Substitutions in an antibody against a bacterial globin

The starting design is an antibody Fv whose heavy chain (HC) and light chain (LC) sit against several helices of a bacterial globin and the loop at its C-terminus.

Target: MQALDPFGSIYAKVGSEKPFFSLVEAFYALVEQDEILRPLYPEDLTPAKEHLALFLIQRSGGRNTYSLERGHPRMRARHMPFKIGQKERDAWVKNMNQAIGETPEFTPHKEVMQDFFSEFATFMINQPH

Starting design: VH: EVQLQESGAELMKPGASVKISCKATGYTNIDDLTEWIKQRPGHSLEWIGEINAETGSSYYNEKVKGKVTFTADASSNTAYMQLSSLTSEDSAVYYCARSFFVIDYWGQGTTLTVSS VL: DIELTQSPATLSVTPGDSVSLSCRASQSVFLQLHWYQQKSHESPRLLIKYGSVRLSGIPSRFSGSGSGTDFTLSINSVETEDFGVYFCQQRAGDPHTFGGGTKLDIK

The two are predicted to dock like this:
Amino acid sequence: MQALDPFGSIYAKVGSEKPFFSLVEAFYALVEQDEILRPLYPEDLTPAKEHLALFLIQRSGGRNTYSLERGHPRMRARHMPFKIGQKERDAWVKNMNQAIGETPEFTPHKEVMQDFFSEFATFMINQPH
Amino acid sequence: EVQLQESGAELMKPGASVKISCKATGYTNIDDLTEWIKQRPGHSLEWIGEINAETGSSYYNEKVKGKVTFTADASSNTAYMQLSSLTSEDSAVYYCARSFFVIDYWGQGTTLTVSS
Amino acid sequence: DIELTQSPATLSVTPGDSVSLSCRASQSVFLQLHWYQQKSHESPRLLIKYGSVRLSGIPSRFSGSGSGTDFTLSINSVETEDFGVYFCQQRAGDPHTFGGGTKLDIK
């Protein structure tokens, strides 16, 4: 017997896309002020916000817009020029955990959300530092 | 729960082609990839590559280009691996696996025997 | 290709013994190193991801450590159900690669 994907059930539990956009807005507001993360992103954060929100909606069980437009993160990462080490990973997780705390709809799901984002950030590491 | 069911064992002649299937049942996420792994007796596991069954996007181990082709049928949640121009070196157990970050689930394996 | 060297190749022990299995990478794989168990006539099973994160349902006697190039899988007080082959896998570079395995046998 295999366990269900806990994050894959979150969309049904929150019931709409709006909390995901709110989360992403809060997250990127923190990124804007983060000296470690800000250089990884272009001046206009609008595409990054949309891509992350759509990814999370799909991964959590919502509509599948992200895959139709962008494909699996691992296949895309093979072409990404960005260098992500432990320092960037930790900053990413810190800011995302704070954004979760600022998004009331996710309070009942805080642990599931934090576990998912911790793994996602570690998965993206591609540098020793 | 997720189960990956592979097609049954195959006995093939050199030079032939074979197509191995991997059907996923239970809860699956549209974002998961199907990965293929080869295990010859007395050898380590060898990653063959992966396919996104929803988009058809594939990535192959460079060593198997020209030997292996991945396809998928999203409506039946089934991925396929075709091996061409079979030789005795292709005799192995072939696993499909599902992953998003890491491999979470494995099929039962398909034994391929290539003999003259 | 990133080569993973597992040692020892075979380890013969009595139930209750504690063991350490080594996996060394030819270059840094950061935290992208995962451990699998394969029992006789079975498919592999993921035990430890990212060097040290034990999956839910895996007994606490299994633990992993390391980062970069040197990784260790430890089994504290081996049980009879633990006998089998243990593989490490790196997912930092393409292609993904596996070590040669360590066979854990009963003495």
């Amino acid at each position: 017997m295999q366990a269900l994907d806990p994050f894959g059930s979150i969309y049904a539990k929150v019931g709409s896309e709006k909390p995901f956009f709110s989360l992403v807005e809060a997250f990127y507001a923190l990124v804007e002020q983060d000296e470690i993360l800000r250089p990884l992103y272009p001046e206009d954060l609008t595409p990054a916000k949309e891509h992350l929100a759509l990814f999370l909606i799909q991964r959590s069980g919502g509509r599948n817009t992200y895959s139709l437009e962008r494909g699996h993160p691992r296949m895309r990462a093979r072409h990404m020029p960005f260098k992500i080490g432990q320092k960037e990973r930790d900053a990413w997780v810190k800011n995302m955990n704070q954004a979760i705390g600022e998004t009331p709809e996710f309070t009942p799901h805080k642990e599931v959300m934090q576990d998912f984002f911790s793994e996602f950030a570690t998965f993206m590491i591609n540098q020793p530092h | 729960e997720v189960q990956l069911q592979e097609s049954g064992a195959e006995l093939m002649k050199p030079g032939a082609s074979v197509k191995i299937s991997c059907k996923a049942t239970g809860y699956t996420n549209i974002d998961d990839l199907t990965e293929w792994i080869k295990q010859r007796p007395g050898h380590s596991l060898e990653w063959i590559g992966e396919i996104n069954a929803e988009t058809g996007s594939s990535y192959y181990n460079e060593k198997v280009k020209g030997k292996v082709t991945f396809t998928a049928d999203a409506s039946s949640n089934t991925a396929y691996m075709q091996l061409s121009s079979l030789t005795s070196e292709d005799s192995a157990v072939y696993y499909c696996a599902r992953s998003f970050f890491v491999i979470d689930y494995w099929g039962q394996g398909t034994t391929l025997t290539v003999s003259s | 290709d990133i080569e993973l060297t597992q040692s020892p190749a075979t380890l013969s022990v009595t139930p209750g013994d504690s063991v350490s299995l080594s996996c060394r990478a030819s270059q840094s794989v950061f935290l992208q190193l995962h451990w699998y168990q394969q029992k006789s006539h079975e498919s592999p099973r993921l035990l430890i991801k990212y060097g040290s994160v034990r999956l839910s349902g895996i007994p606490s006697r299994f633990s992993g450590s390391g980062s970069g190039t040197d990784f260790t899988l430890s089994i504290n007080s081996v049980e009879t159900e633990d006998f089998g082959v243990y593989f490490c896998q790196q997912r930092a570079g393409d292609p993904h690669t596996f070590g040669g395995g360590t066979k854990l046998d009963i003495k």

Numbering runs sequentially along each chain, and residues without an HC or LC label belong to the target. HC Phe100 and Phe101 rest on largely aromatic surfaces, acidic side chains from both chains meet Arg74 and Arg78, and LC CDR1 follows the target from Thr122 to Pro128. All structures and changes in binding here are computed, not measured.

What happens when HC N29Q and LC F30D alter both CDR1 loops? The candidate is far inferior by the score and has no reliable pose. HC Asn29 had hydrogen-bonded to the Arg59 backbone, while LC Phe30 lay along Ile125 through Pro128. Replacing that ring with a charge may be costly, but the two effects cannot be separated.

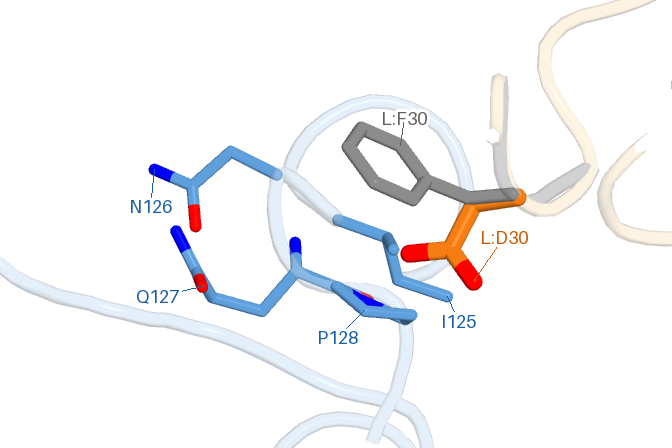
LC F30D is overlaid on the earlier pose beside Ile125, Asn126, Gln127 and Pro128, with the old side chain gray, the new one orange and target residues blue. Each close-up shows one of several predicted models, with close polar atoms joined by dashes; the text counts only contacts that most of the models share.

How does HC D31H, in CDR1, fare? It is superior by the score and becomes the working design. Aspartate hydrogen-bonded to Gln58 and Ser67, whereas histidine keeps only the packing against Gln58. The contacts do not explain the gain.

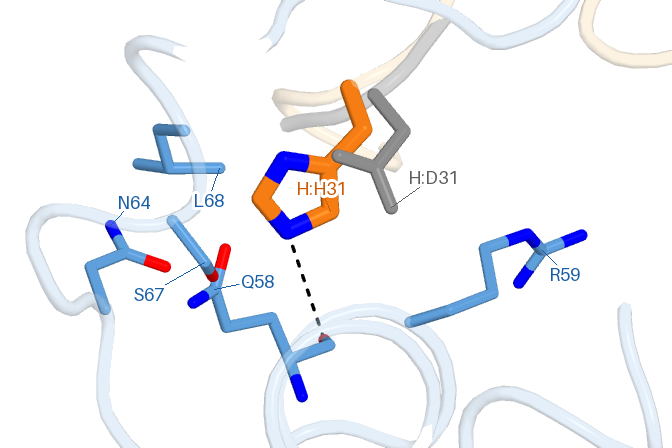
HC D31H is shown with Gln58, Asn64 and Ser67.

What follows from HC I30D with HC E35Q, both in CDR1? By the score the pair is far inferior, and its placement is uncertain. HC Ile30 only grazed Asn64, but HC Glu35 formed a salt bridge with Arg74. Neutralizing that acid is the likelier cause, though it is not tested alone.

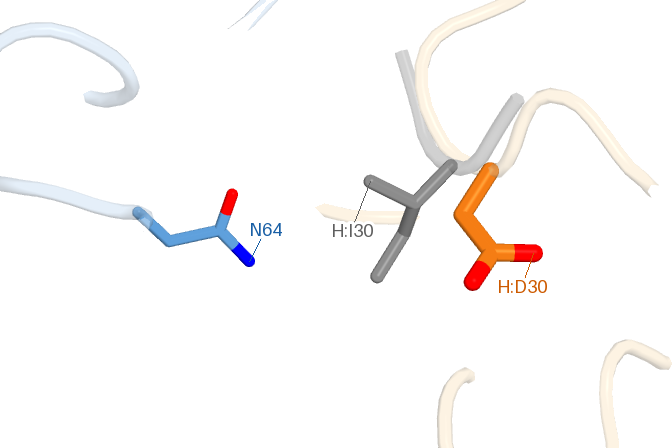
HC I30D is overlaid on the earlier pose near Asn64.

Where does LC S28I, in CDR1, leave the design? The candidate is inferior by the score. Serine scarcely reached Pro128 and isoleucine packs against it, so the added contact offers no explanation for the decline.

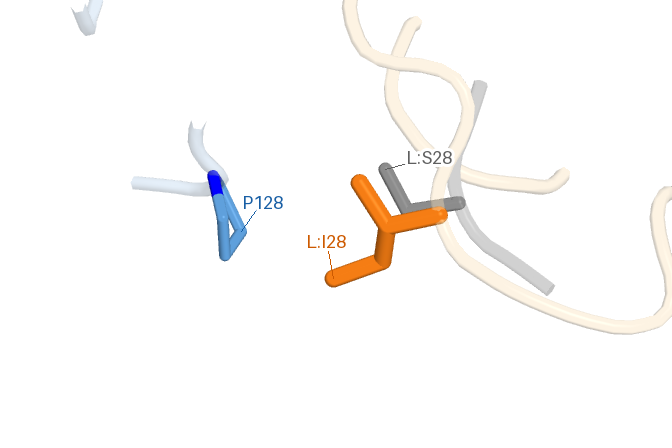
LC S28I is shown beside Pro128.

What does LC L31P do in the same loop? The score rates it superior, and it is carried forward. Leucine touched Thr122, and proline touches both Thr122 and Ile125. LC Phe30 gives up Ile125 through Gln127 for a backbone hydrogen bond with His129, while LC Ser28 gains Pro128 and His129. Proline's constrained backbone may favor this arrangement along the target's tail.

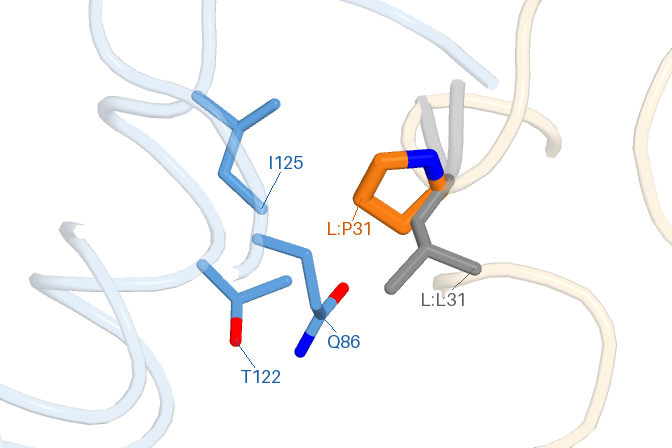
LC L31P is shown with Gln86, Thr122 and Ile125.

How does HC N29E compare? It is about level by the score and is not kept. The CDR1 asparagine packed against Arg59, but glutamate finds no lasting partner, and HC Phe100 loses a backbone hydrogen bond to His72. Neither contact seems essential.

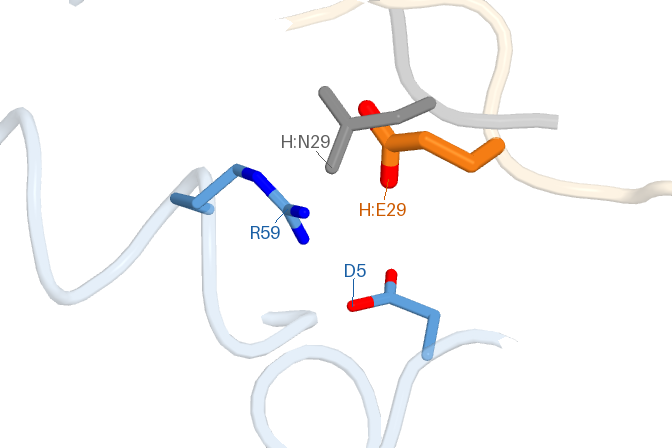
HC N29E is shown near Asp5 and Arg59.

What if LC P31L is combined with its neighbor LC Q32N? This candidate is far inferior by the score. The restored leucine hardly meets Thr122, and LC Ser28 leaves the tail. LC Gln32 had hydrogen-bonded to the backbone of Thr122, Phe123 and Ile125, and asparagine, one carbon shorter, makes none of these bonds. Shorter reach probably adds to the cost of losing proline.

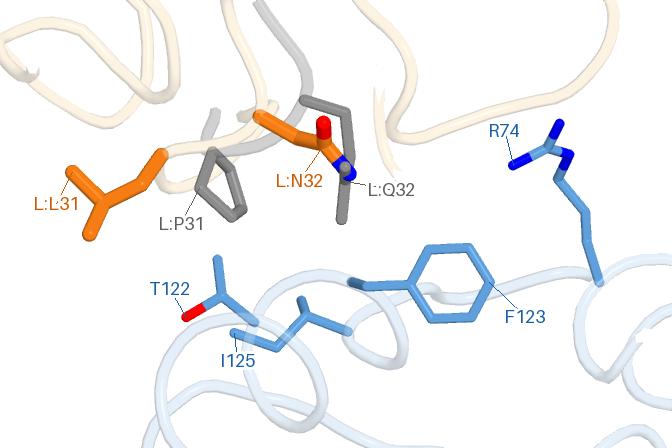
LC Q32N and LC P31L are shown with Thr122, Phe123 and Ile125.

What is the effect of HC F101L, in CDR3? By the score it is far inferior. Phenylalanine packed against Phe116, Glu119, Phe120 and Phe123. Leucine misses Phe116, which HC Phe100 now touches, and LC Gln32 loses two backbone hydrogen bonds. A smaller, nonaromatic side chain apparently fills this site poorly.

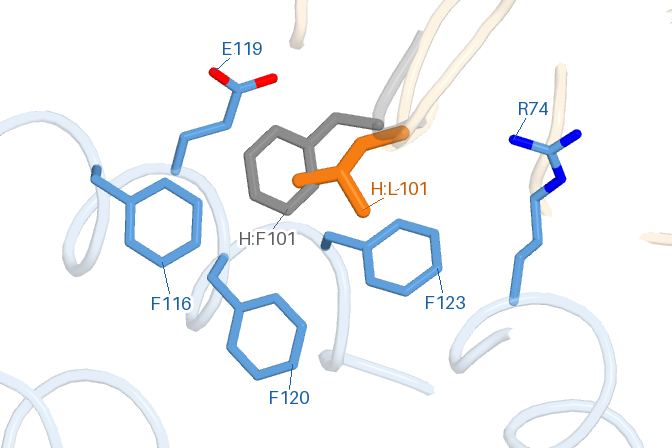
HC F101L is shown with Phe116, Glu119, Phe120 and Phe123.

What happens when HC H31D restores the original residue? The score is essentially unchanged, so histidine stays. Aspartate recovers its hydrogen bonds to Gln58 and Ser67 without a net benefit. Histidine's earlier advantage is therefore doubtful, or depends on the surrounding sequence.

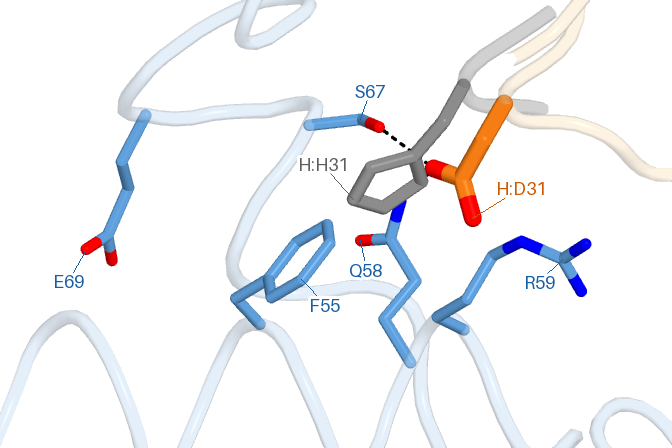
HC H31D is shown with Gln58, Arg59 and Ser67.

How does LC Q32M fare by itself? It is far inferior by the score. Methionine packs against Phe123 and Ile125 but cannot replace glutamine's hydrogen bonds to the target backbone, and LC Ser28 again loses the tail. The two side chains are similar in length, which suggests that polarity matters here.

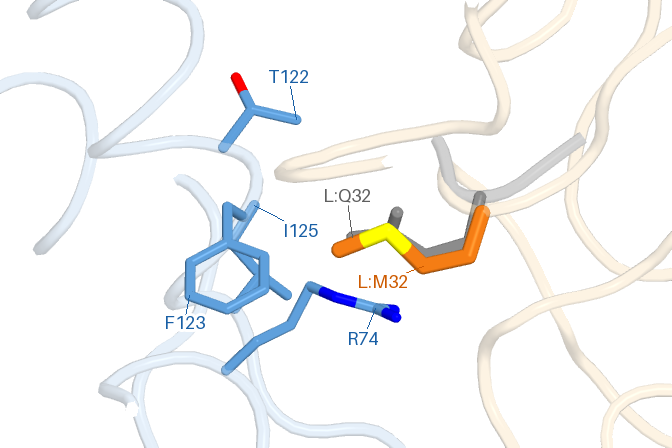
LC Q32M is shown with Thr122, Phe123 and Ile125.

What comes of HC S99R with HC F100L, side by side in CDR3? The score finds the pair far inferior, and no dependable pose emerges. HC Ser99 only brushed His72, while HC Phe100 packed against Phe55, Arg59, His72 and Pro73. Either the lost ring or a bulky positive charge near Arg74 could be responsible.

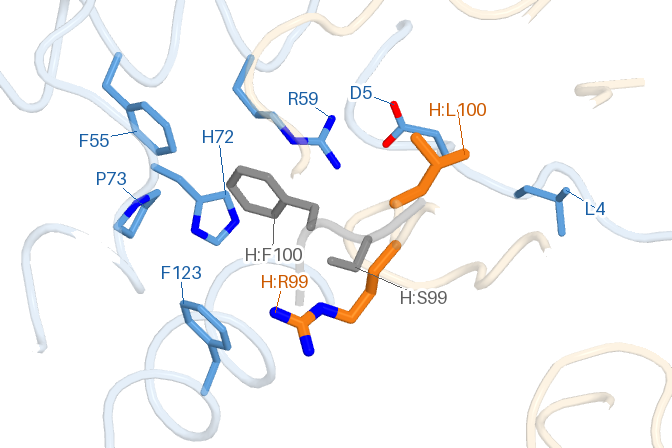
HC F100L and HC S99R are overlaid on the earlier pose near Phe55, Arg59, His72 and Pro73.

How do HC S57E, in CDR2, and LC Q32H perform together? The candidate is superior by the score and becomes the working design. Glutamate packs against Met75, which serine scarcely reached. Histidine trades glutamine's three backbone partners for one, Ile125, and packs against Phe123. Unlike asparagine or methionine, it thus preserves a backbone hydrogen bond, but neither substitution can be credited alone.

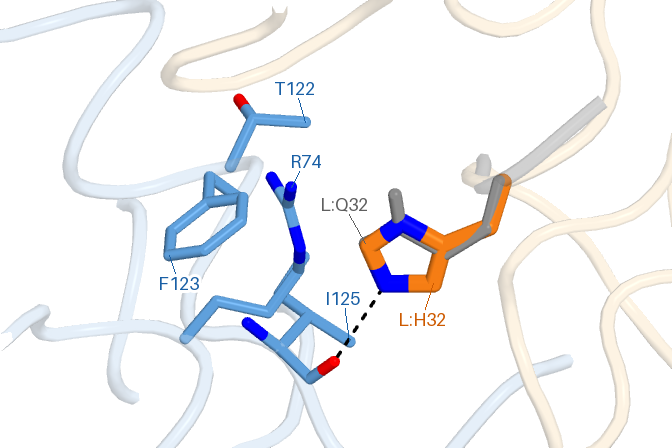
LC Q32H is shown with Thr122, Phe123 and Ile125.

What does HC I30K do in CDR1? It is comparable by the score and is set aside. Lysine, like isoleucine, only skims Asn64. This tolerance fits HC E35Q being the main problem in the earlier pair, although lysine is no test of aspartate.

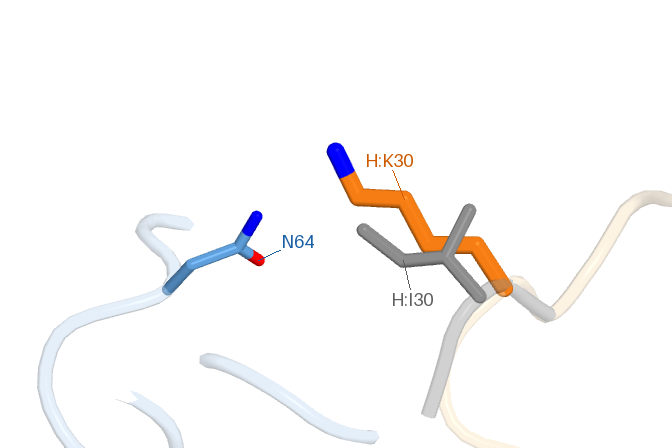
HC I30K is shown near Asn64.

What about HC S99T with HC F101Y, both in CDR3? By the score they are far inferior. Serine's hydrogen bond to Arg74, present in the working design, disappears with threonine. Tyrosine's backbone bonds to Arg74 as that of HC Phe100 lets go, and its ring loses Phe116. An added hydroxyl may suit the aromatic site badly, but threonine could share the blame.

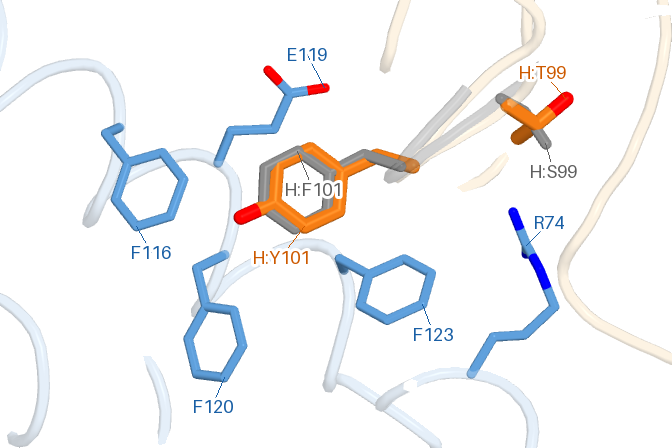
HC F101Y and HC S99T are shown with Arg74, Phe116, Phe120 and Phe123.

How do HC E50M and LC Y50N, one in each CDR2, compare? The pair is inferior by the score. Methionine retains glutamate's packing against Met75 but forfeits its salt bridges to Arg74 and Arg78. Asparagine loses tyrosine's hydrogen bond to Glu119 and its packing against Glu119 and Thr122. Both losses plausibly contribute.

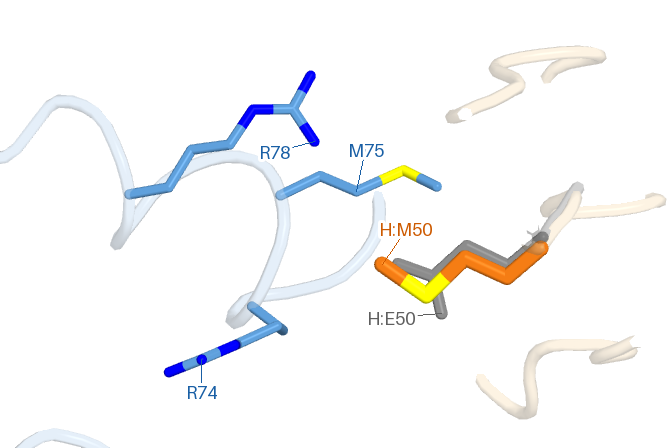
HC E50M is shown with Arg74, Met75 and Arg78.

What results from LC F30I in CDR1 with LC H96F in CDR3? The score marks this candidate as inferior. LC Phe96 packs against Arg74, where histidine had only grazed Arg78. LC Ile30 loses phenylalanine's packing and backbone bond with His129, and LC Ser28 and LC Gly68 also release that residue. A looser hold on the tail may outweigh the new contacts.

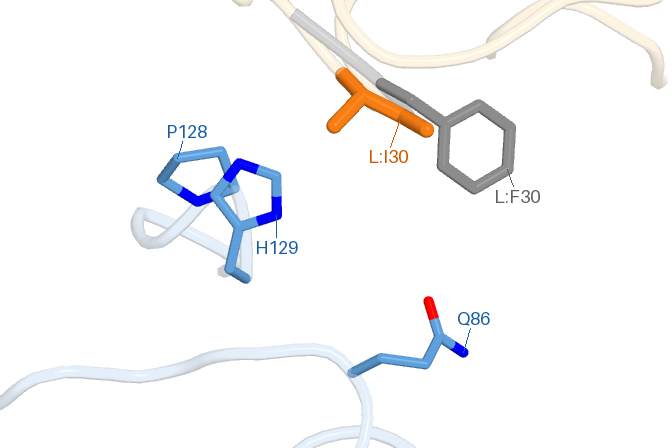
LC F30I is shown with Gln86, Pro128 and His129.

What happens with HC F101H and LC D94N, one in each CDR3? They are far inferior by the score, leaving no trustworthy pose. Histidine replaces the ring that met three target phenylalanines with a smaller, polar one, and asparagine removes the charge that paired with Arg78. Either could disrupt the fit.

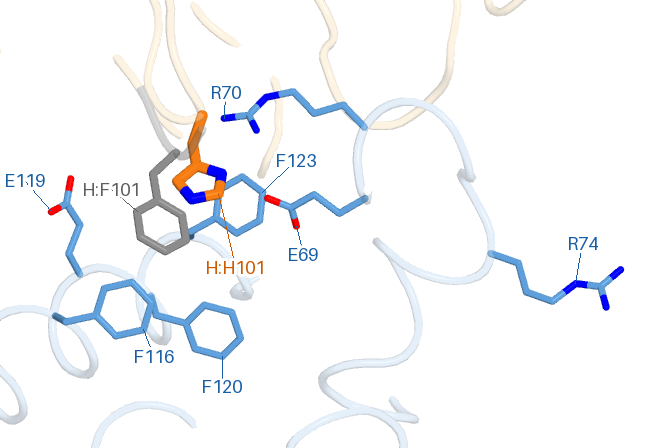
HC F101H is shown with Phe116, Glu119, Phe120 and Phe123.

The best design overall carries HC D31H, HC S57E, LC L31P and LC Q32H. It is far superior to the start by the score, and its interface is predicted with confidence.

Final design: VH: EVQLQESGAELMKPGASVKISCKATGYTNIHDLTEWIKQRPGHSLEWIGEINAETGESYYNEKVKGKVTFTADASSNTAYMQLSSLTSEDSAVYYCARSFFVIDYWGQGTTLTVSS VL: DIELTQSPATLSVTPGDSVSLSCRASQSVFPHLHWYQQKSHESPRLLIKYGSVRLSGIPSRFSGSGSGTDFTLSINSVETEDFGVYFCQQRAGDPHTFGGGTKLDIK

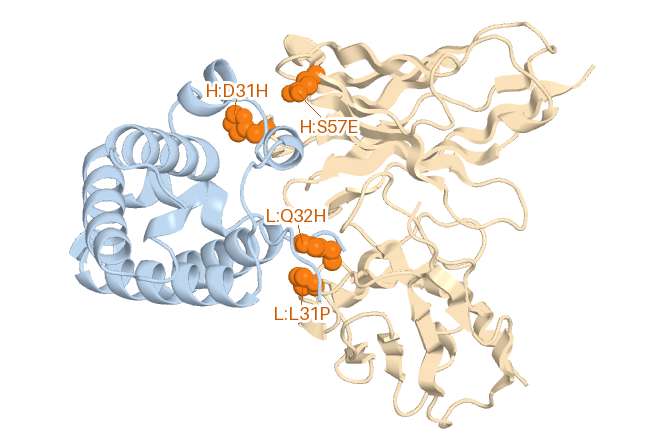
The final complex shows the target in pale blue and the binder in pale orange, with side chains that differ from the start as orange spheres.

The predictions favor phenylalanine at HC 101, against Phe116, Phe120 and Phe123. Even leucine costs heavily, and candidates with polar rings there also fare badly. With evidence only from paired substitutions, they favor HC Phe100 against Phe55 and Pro73, serine at HC 99, LC Tyr50 beside Glu119, and acids at HC 35, HC 50 and LC 94 facing Arg74 and Arg78.

Along the target's tail, the predictions favor LC Phe30, LC Pro31 and a side chain at LC 32 that can reach and hydrogen-bond to the backbone, such as glutamine or histidine. HC 29, 30 and 31 look more forgiving. The changes to avoid are shrinking the aromatic anchors, neutralizing the acids that meet the arginines, and putting hydrophobic side chains in place of the polar ones at LC 28 and LC 32.